# Editing a nanobody against a Flavobacterium heavy metal sensor

The surface this nanobody covers is a helical patch on a periplasmic heavy metal sensor from Flavobacterium. Oily side chains, including leucine, phenylalanine and methionine, lie there beside charged aspartate, arginine and lysine.

Target sequence: MLAFTINANAQENKSNAQENAKKESLELAQVVGISGTQVADFERLFEMKNQTLEIQDLSVERRTEMTRIVDLKIRASLTAEQMAKLEANTALYNKLVGKQPEKK

Starting nanobody: QVQLQESGGGLVQAGESLRLSCAASGGTSSINVMGWFRQAPGKEREFVASIRWSGGSTYAMDFVKGRFTISRDNSKNTLYLQMNSLKPEDTAVYYCAADRVYLAPTKAEAWYYWGQGTQVTVSS

This is the structural model for those sequences.
Amino acid sequence: MLAFTINANAQENKSNAQENAKKESLELAQVVGISGTQVADFERLFEMKNQTLEIQDLSVERRTEMTRIVDLKIRASLTAEQMAKLEANTALYNKLVGKQPEKK
Amino acid sequence: QVQLQESGGGLVQAGESLRLSCAASGGTSSINVMGWFRQAPGKEREFVASIRWSGGSTYAMDFVKGRFTISRDNSKNTLYLQMNSLKPEDTAVYYCAADRVYLAPTKAEAWYYWGQGTQVTVSS
């Protein structure tokens, strides 16, 4: 039964953003080693990033500011050793900050 | 969208107390942390204290521990800073800040929502 009478797209988008954020925080933990409390805080950061990326007609300016803020919070929260491990994994790092894919 | 308004600043003598308030309005359901910064003339904004919106856990800088207490009133969407045993070096504009995410709380540039500030002046 569809017990939910609300918009399925809106419901699905919220679930995907949160689910992806959980995965992303756990991926960060696997690569750099973060504490259990940090996992929850990073999950919220990545949920914010994912929700922003779902905005219809997201401007370049707003995406760039989101990426800057996310990157700043990551860098300020990790040790230099942890940050080096993350920087070495360019694909993960770009995904976590929501960097726009480069054109080829 | 989120709007923050500080109040309660003023001129006090060293050793006295003052309570700052910050009323939050607008889309406050997105806020997960609130905090206080201060800026003395010619200096950069300095983190003072933060409180998680859920659970109410707090973090404060060592230079204010034991003297300043951050708190909130959910029913009024209001953040407080109780400032006791004030010293002339506490003189600054105090800013309320809010954000969706509790990470990097000591970095002013990482906070998204800001109030206009309230002046606190402590005379010797």

Nothing here has been measured: every structure and outcome is a computed prediction. Numbering runs sequentially along each chain and follows no antibody scheme. Target residues are always marked as such, and the rest belong to the nanobody, whose binding loops are CDR1, CDR2 and CDR3. Each candidate is made from the best design so far and compared with it.

## 1. R100L

Arg100, in CDR3, rests against target Met48 and hydrogen-bonds to target Gln51. Should we worry that R100L might harm binding?

Result: Yes, binding is predicted to worsen, so arginine stays.

Leu100 still touches target Met48 and adds a backbone hydrogen bond with target Arg44, but the bond to target Gln51 disappears. The position may prefer a long side chain with a polar tip.

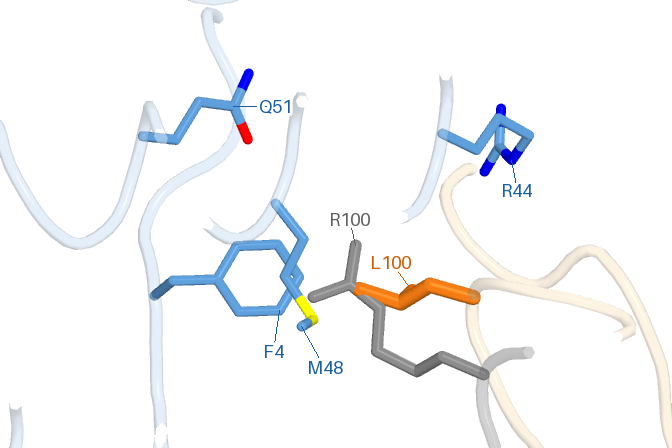
R100L beside target Arg44, Met48 and Gln51, with the old side chain in gray, the new one in orange and target residues in blue. Throughout, dashed lines are the polar contacts of just the one model drawn; the discussion ignores those that don't recur across predictions.

## 2. L103R+E109I

In CDR3, Leu103 nestles among target Asp41, Phe42, Leu45 and Lys73, making a backbone hydrogen bond with the last. Glu109 lies against target Leu72. Could L103R+E109I boost binding?

Result: No, predicted binding falls sharply, and both edits are dropped.

The nanobody can no longer be placed reliably on the target. A positive charge in a partly oily site beside target Lys73 is a plausible cause, though the two edits cannot be separated.

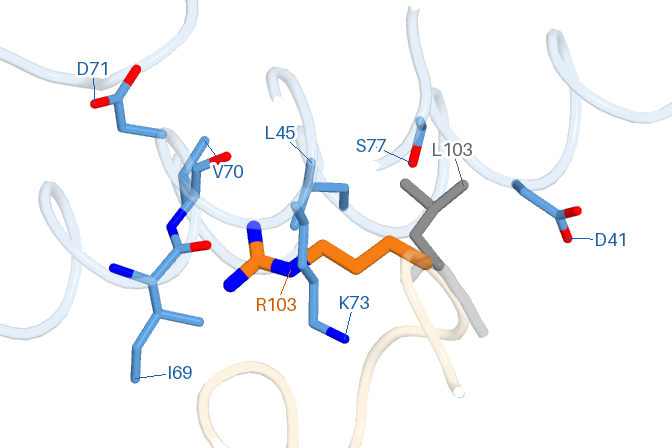
L103R laid onto the earlier design's pose, near target Asp41, Leu45, Lys73 and Ser77.

## 3. R100D+L103I

Arg100 meets target Met48 and Gln51, while Leu103 occupies the site around target Phe42 and Leu45. Does R100D+L103I gain or lose affinity?

Result: It is predicted to lose a great deal, and is set aside.

No dependable binding arrangement emerges. Aspartate shortens the side chain at 100 and reverses its charge, while isoleucine changes the shape at 103. Either could contribute.

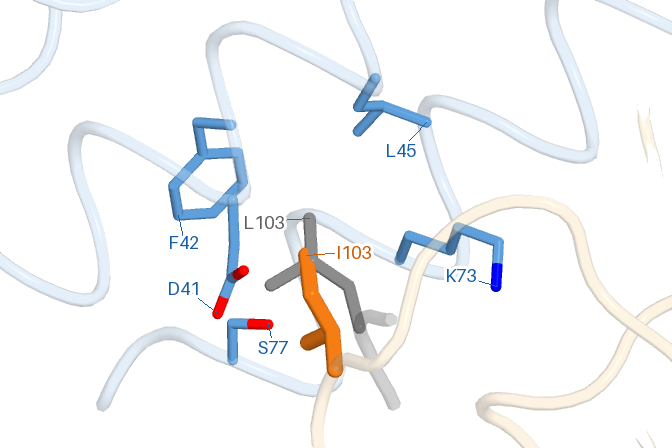
L103I among target Asp41, Phe42, Leu45, Lys73 and Ser77.

## 4. L103I

Here only Leu103 changes, at its site between target Asp41, Phe42, Leu45 and Lys73. Would L103I be expected to raise or lower binding?

Result: Lower it, according to the prediction. Leucine stays.

The new contacts are uncertain. Isoleucine matches leucine in size but branches closer to the backbone, so shape seems to matter here. The larger loss in candidate 3 suggests that R100D does additional harm there.

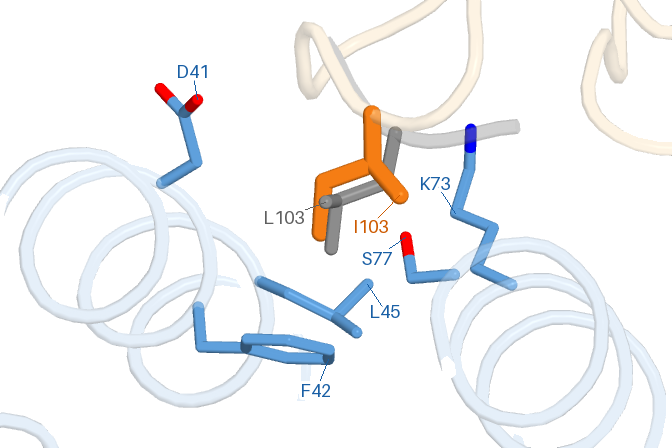
The single edit L103I, with target Phe42, Leu45 and Lys73 nearby.

## 5. G55S+A110V

Gly55, in CDR2, makes no lasting contact with the target, and Ala110, in CDR3, leans on target Lys73. Is there reason to fear that G55S+A110V weakens binding?

Result: No, binding is predicted to improve. This becomes the best design so far.

Val110 keeps the contact with target Lys73 and gains a backbone hydrogen bond with it, while Val101 loses its own. Ser55 finds no steady partner. The larger valine may fit more snugly, but neither edit can be credited alone.

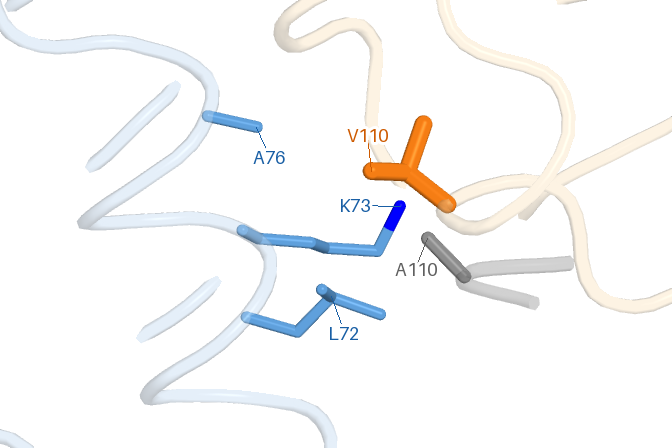
A110V beside target Leu72, Lys73 and Ala76.

## 6. Y102L+E109S

In CDR3, Tyr102 lies against target Asp41, and Glu109 now only grazes target Leu72. Could Y102L+E109S strengthen binding?

Result: No, it is expected to reduce binding, and is not kept.

Leu102 hardly reaches target Asp41, while Ser109 keeps a faint contact with target Leu72. Losing the broad tyrosine ring may be the cost, although serine could share the blame.

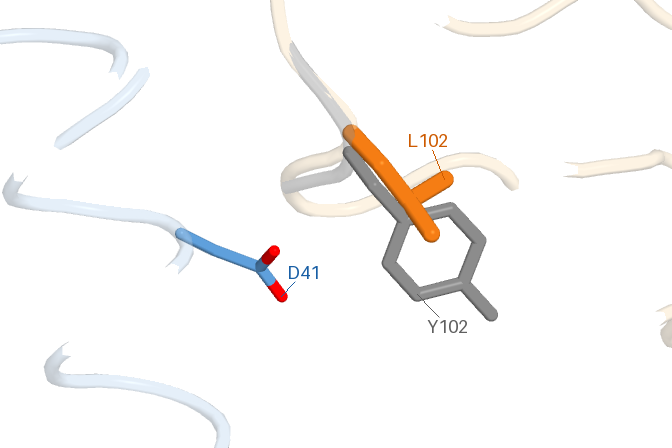
Y102L next to target Asp41.

## 7. R52K

Arg52, in CDR2, forms a salt bridge, a close pairing of opposite charges, with target Asp41. Does R52K bring a gain or a loss of affinity?

Result: A predicted loss, so arginine remains.

Lys52 only brushes target Asp41, and the return of Val101's backbone hydrogen bond with target Lys73 does not compensate. The salt bridge probably needs arginine's longer reach and forked tip as well as its charge.

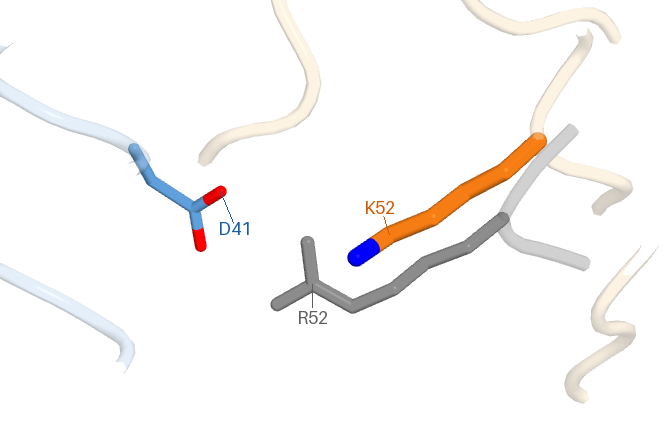
R52K next to target Asp41.

## 8. R100S+V110F

Arg100 rests on target Met48, and Val110 meets target Lys73 through packing and a backbone hydrogen bond. Should we expect R100S+V110F to raise or lower binding?

Result: Lower it, by a wide predicted margin. Neither edit is kept.

The modelled complex is too uncertain to show contacts. Serine may be too short to cover target Met48, phenylalanine may crowd target Lys73, or both.

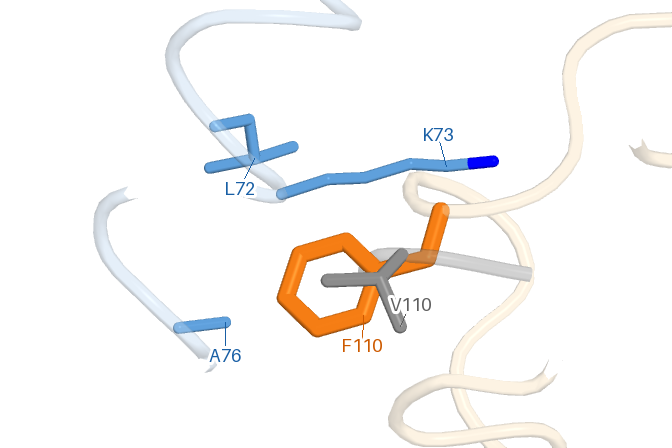
V110F beside target Leu72, Lys73 and Ala76.

## 9. R100K+Y112G

Arg100 touches target Met48, and Tyr112, late in CDR3, touches target Ile69. Should we worry about what R100K+Y112G does to binding?

Result: No, it is predicted to enhance binding, and both edits carry forward.

Lys100 preserves the contact with target Met48, offering a long carbon chain and a positive tip as arginine does. Gly112 has no stable contact. The contacts do not explain the gain, and neither edit is tested alone.

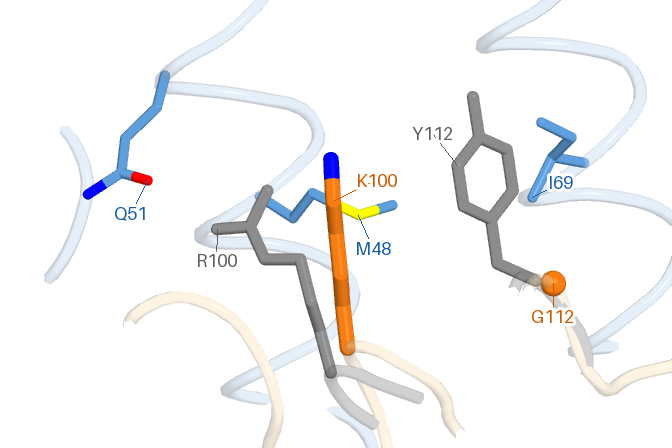
R100K+Y112G with target Met48, Gln51 and Ile69.

## 10. D99G

Asp99, early in CDR3, forms a salt bridge with target Lys73. Could D99G improve binding?

Result: No, computed binding drops steeply. Aspartate stays.

Glycine has no side chain to pair with the lysine, and the nanobody finds no convincing position. The salt bridge looks like an anchor, though glycine's flexibility may also unsettle the loop.

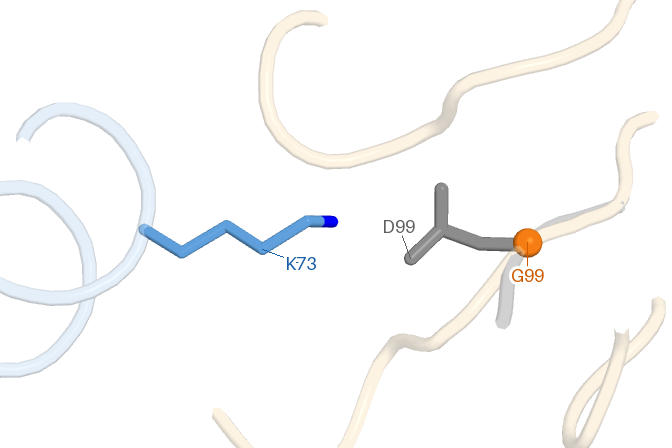
D99G laid onto the earlier design's pose, beside target Lys73.

## 11. S30R+V110G

Ser30, in CDR1, has no regular partner on the target, while Val110 shares a backbone hydrogen bond with target Lys73. Does S30R+V110G gain or lose affinity?

Result: It loses heavily in the prediction and is discarded.

Where the nanobody sits becomes unclear. Glycine can still make backbone bonds but may loosen this stretch of CDR3, and an effect of Arg30 cannot be excluded.

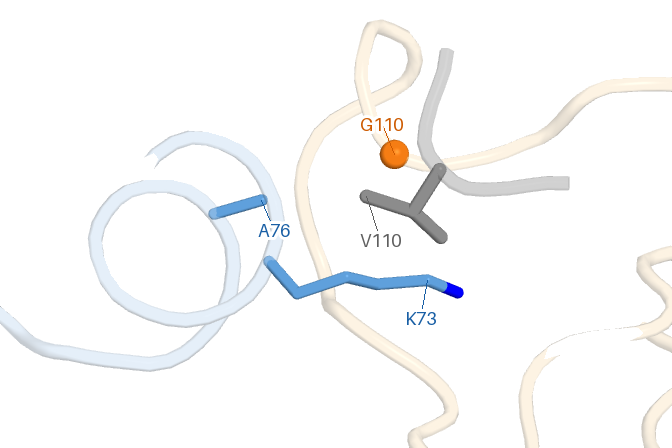
V110G near target Lys73 and Ala76.

## 12. N32I+E109S

Asn32, in CDR1, now just skims target Arg44, as Glu109 does target Leu72. Would N32I+E109S raise or lower binding?

Result: It is expected to lower binding greatly, so both edits are dropped.

Ile32 sits more fully against target Arg44, and Ser109 still skims target Leu72. These contacts do not account for the loss, a reminder that closer packing need not make a better design.

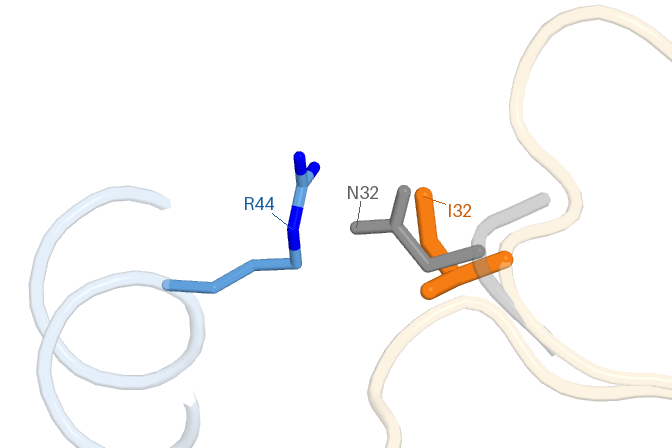
N32I beside target Arg44.

## 13. L103H

Leu103 is tucked against target Asp41, Phe42 and Leu45. Is L103H cause for concern?

Result: Yes, binding is predicted to become much worse. Leucine is retained.

There is no trustworthy placement to inspect. Histidine's flat, polar ring probably suits the oily target Phe42 and Leu45 poorly, in keeping with a site sensitive to both shape and polarity.

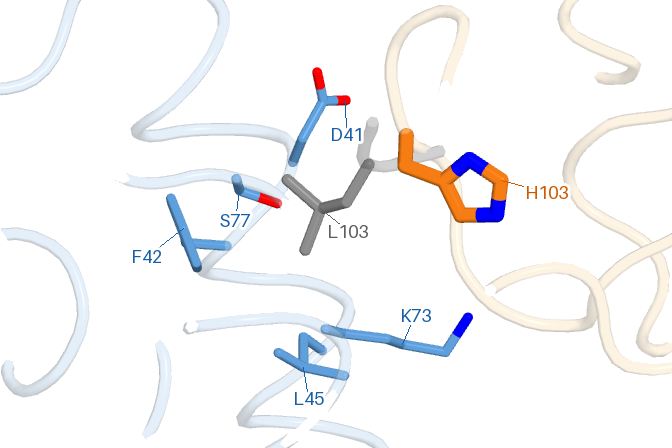
L103H laid onto the earlier design's pose, among target Asp41, Phe42 and Leu45.

## 14. D99A+A104I

Asp99 pairs with target Lys73, and Ala104, also in CDR3, sits against target Ala76. Could D99A+A104I boost binding?

Result: No, a large reduction is predicted, and the pair is rejected.

The complex has no well-defined arrangement. As in candidate 10, the acid needed for the salt bridge is gone. Isoleucine may also be too bulky at 104, but this pair cannot establish that.

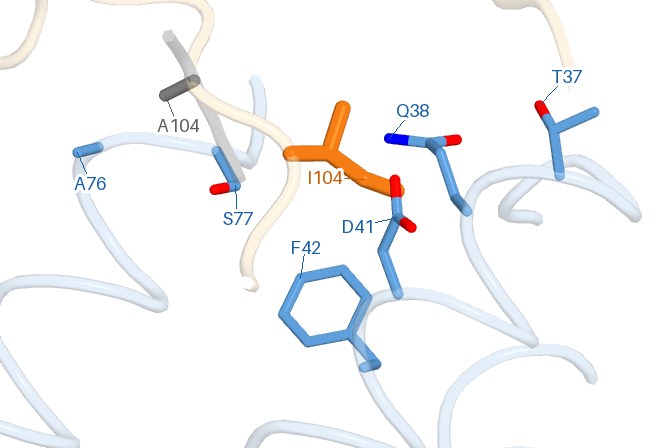
A104I near target Gln38, Phe42, Ala76 and Ser77.

## 15. V101I+E109R

Val101, in CDR3, presses on target Leu45, and Glu109 lightly touches target Leu72. Is affinity gained or lost with V101I+E109R?

Result: Neither, as predicted affinity stays about level. The best design so far is unchanged.

Ile101 reaches target Arg44, Leu45 and Lys73, and Arg109 settles against target Leu72, but Lys100 loses touch with target Met48. The gains and the loss may cancel.

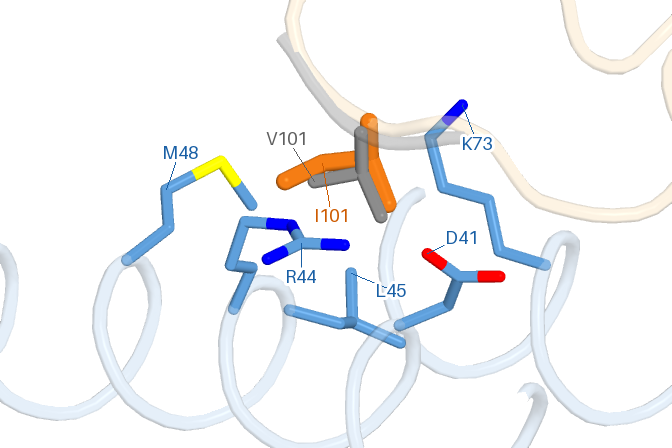
V101I among target Arg44, Leu45, Met48 and Lys73.

## 16. Y102V

Tyr102 rests against target Asp41. Would Y102V be expected to raise or lower binding?

Result: Lower it, the prediction says, so tyrosine stays.

Val102 makes no lasting target contact, and the backbone hydrogen bond with target Lys73 shifts from Val110 to Val101. Together with candidate 6, this suggests that smaller oily side chains lack the reach of tyrosine's ring.

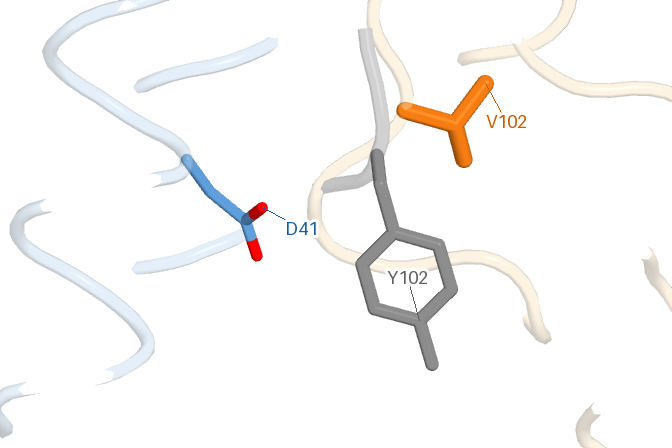
Y102V next to target Asp41.

## 17. V101W+L103Y

Val101 and Leu103 both touch target Leu45, and Leu103 also meets target Asp41 and Phe42. Should we worry that V101W+L103Y might disrupt binding?

Result: Yes, predicted binding is far weaker, and neither edit survives.

No reliable fit is found. Large aromatic rings may overfill the space around target Leu45, though their separate effects are unknown.

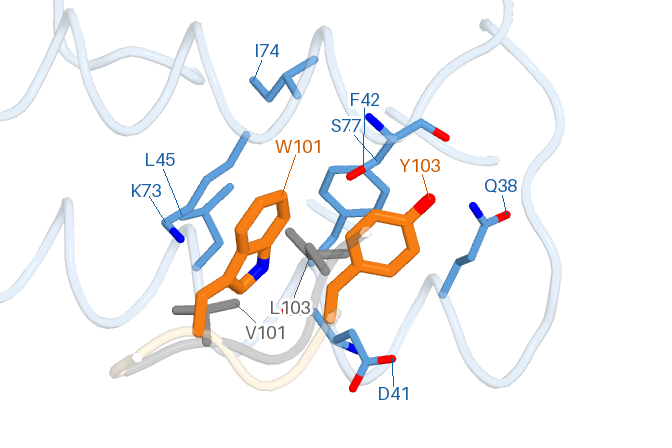
V101W+L103Y laid onto the earlier design's pose, near target Asp41, Phe42, Leu45 and Lys73.

## 18. W111Y

Trp111, in CDR3, has no consistent contact with the target. Could W111Y strengthen binding?

Result: Yes, it is predicted to boost binding, and the edit is kept.

Tyr111 makes no steady contact either. Elsewhere, Leu103 gains a contact with target Ser77, and Val110 loses its backbone hydrogen bond with target Lys73. The benefit is presumably indirect, perhaps because the smaller ring lets CDR3 settle differently.

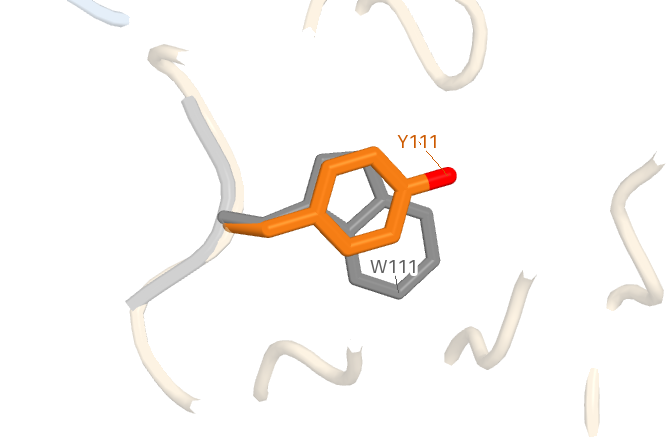
W111Y, with no target residue close enough to be drawn.

## What this target wants from a binder

The best design overall is candidate 18, which carries G55S+R100K+A110V+W111Y+Y112G. It is predicted to bind far better than the starting nanobody, and its interface is modelled with confidence.

Final sequence: QVQLQESGGGLVQAGESLRLSCAASGGTSSINVMGWFRQAPGKEREFVASIRWSSGSTYAMDFVKGRFTISRDNSKNTLYLQMNSLKPEDTAVYYCAADKVYLAPTKAEVYGYWGQGTQVTVSS

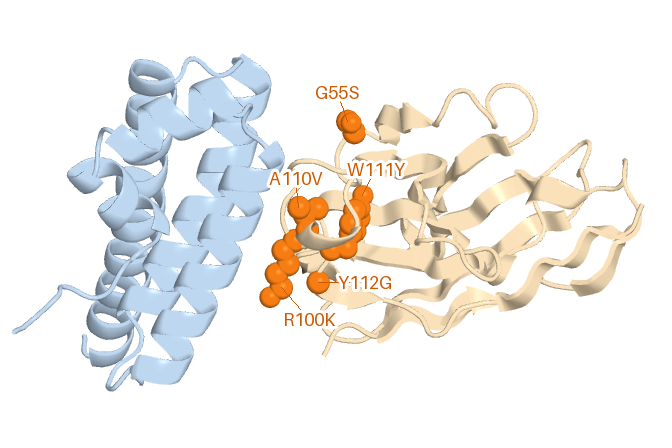
The whole final complex, with the target in pale blue, the nanobody in pale orange and side chains that differ from the start as orange spheres.

The predictions favor a closely fitted oily center held by salt bridges. Leucine at 103 covers target Asp41, Phe42, Leu45 and Ser77, and every candidate that replaces it fares worse. Val101 covers target Arg44 and Leu45, with isoleucine tolerated alongside E109R. The salt bridges run from Arg52 to target Asp41 and from Asp99 to target Lys73.

Around that center, the predictions favor tyrosine at 102 against target Asp41 and a long, positive side chain at 100 against target Met48. The best design also places a compact valine at 110 against target Lys73, Ala104 and Lys107 against target Ala76, and Glu109 against target Leu72. Away from direct contact, tyrosine is preferred to tryptophan at 111.

The predictions argue against removing the acid at 99, swapping Arg52 even for lysine, shrinking Tyr102 or replacing Leu103 even with isoleucine. Less certainly, since the evidence comes from paired edits, they also discourage isoleucine at 32, short side chains at 100, tryptophan at 101, and glycine or phenylalanine at 110.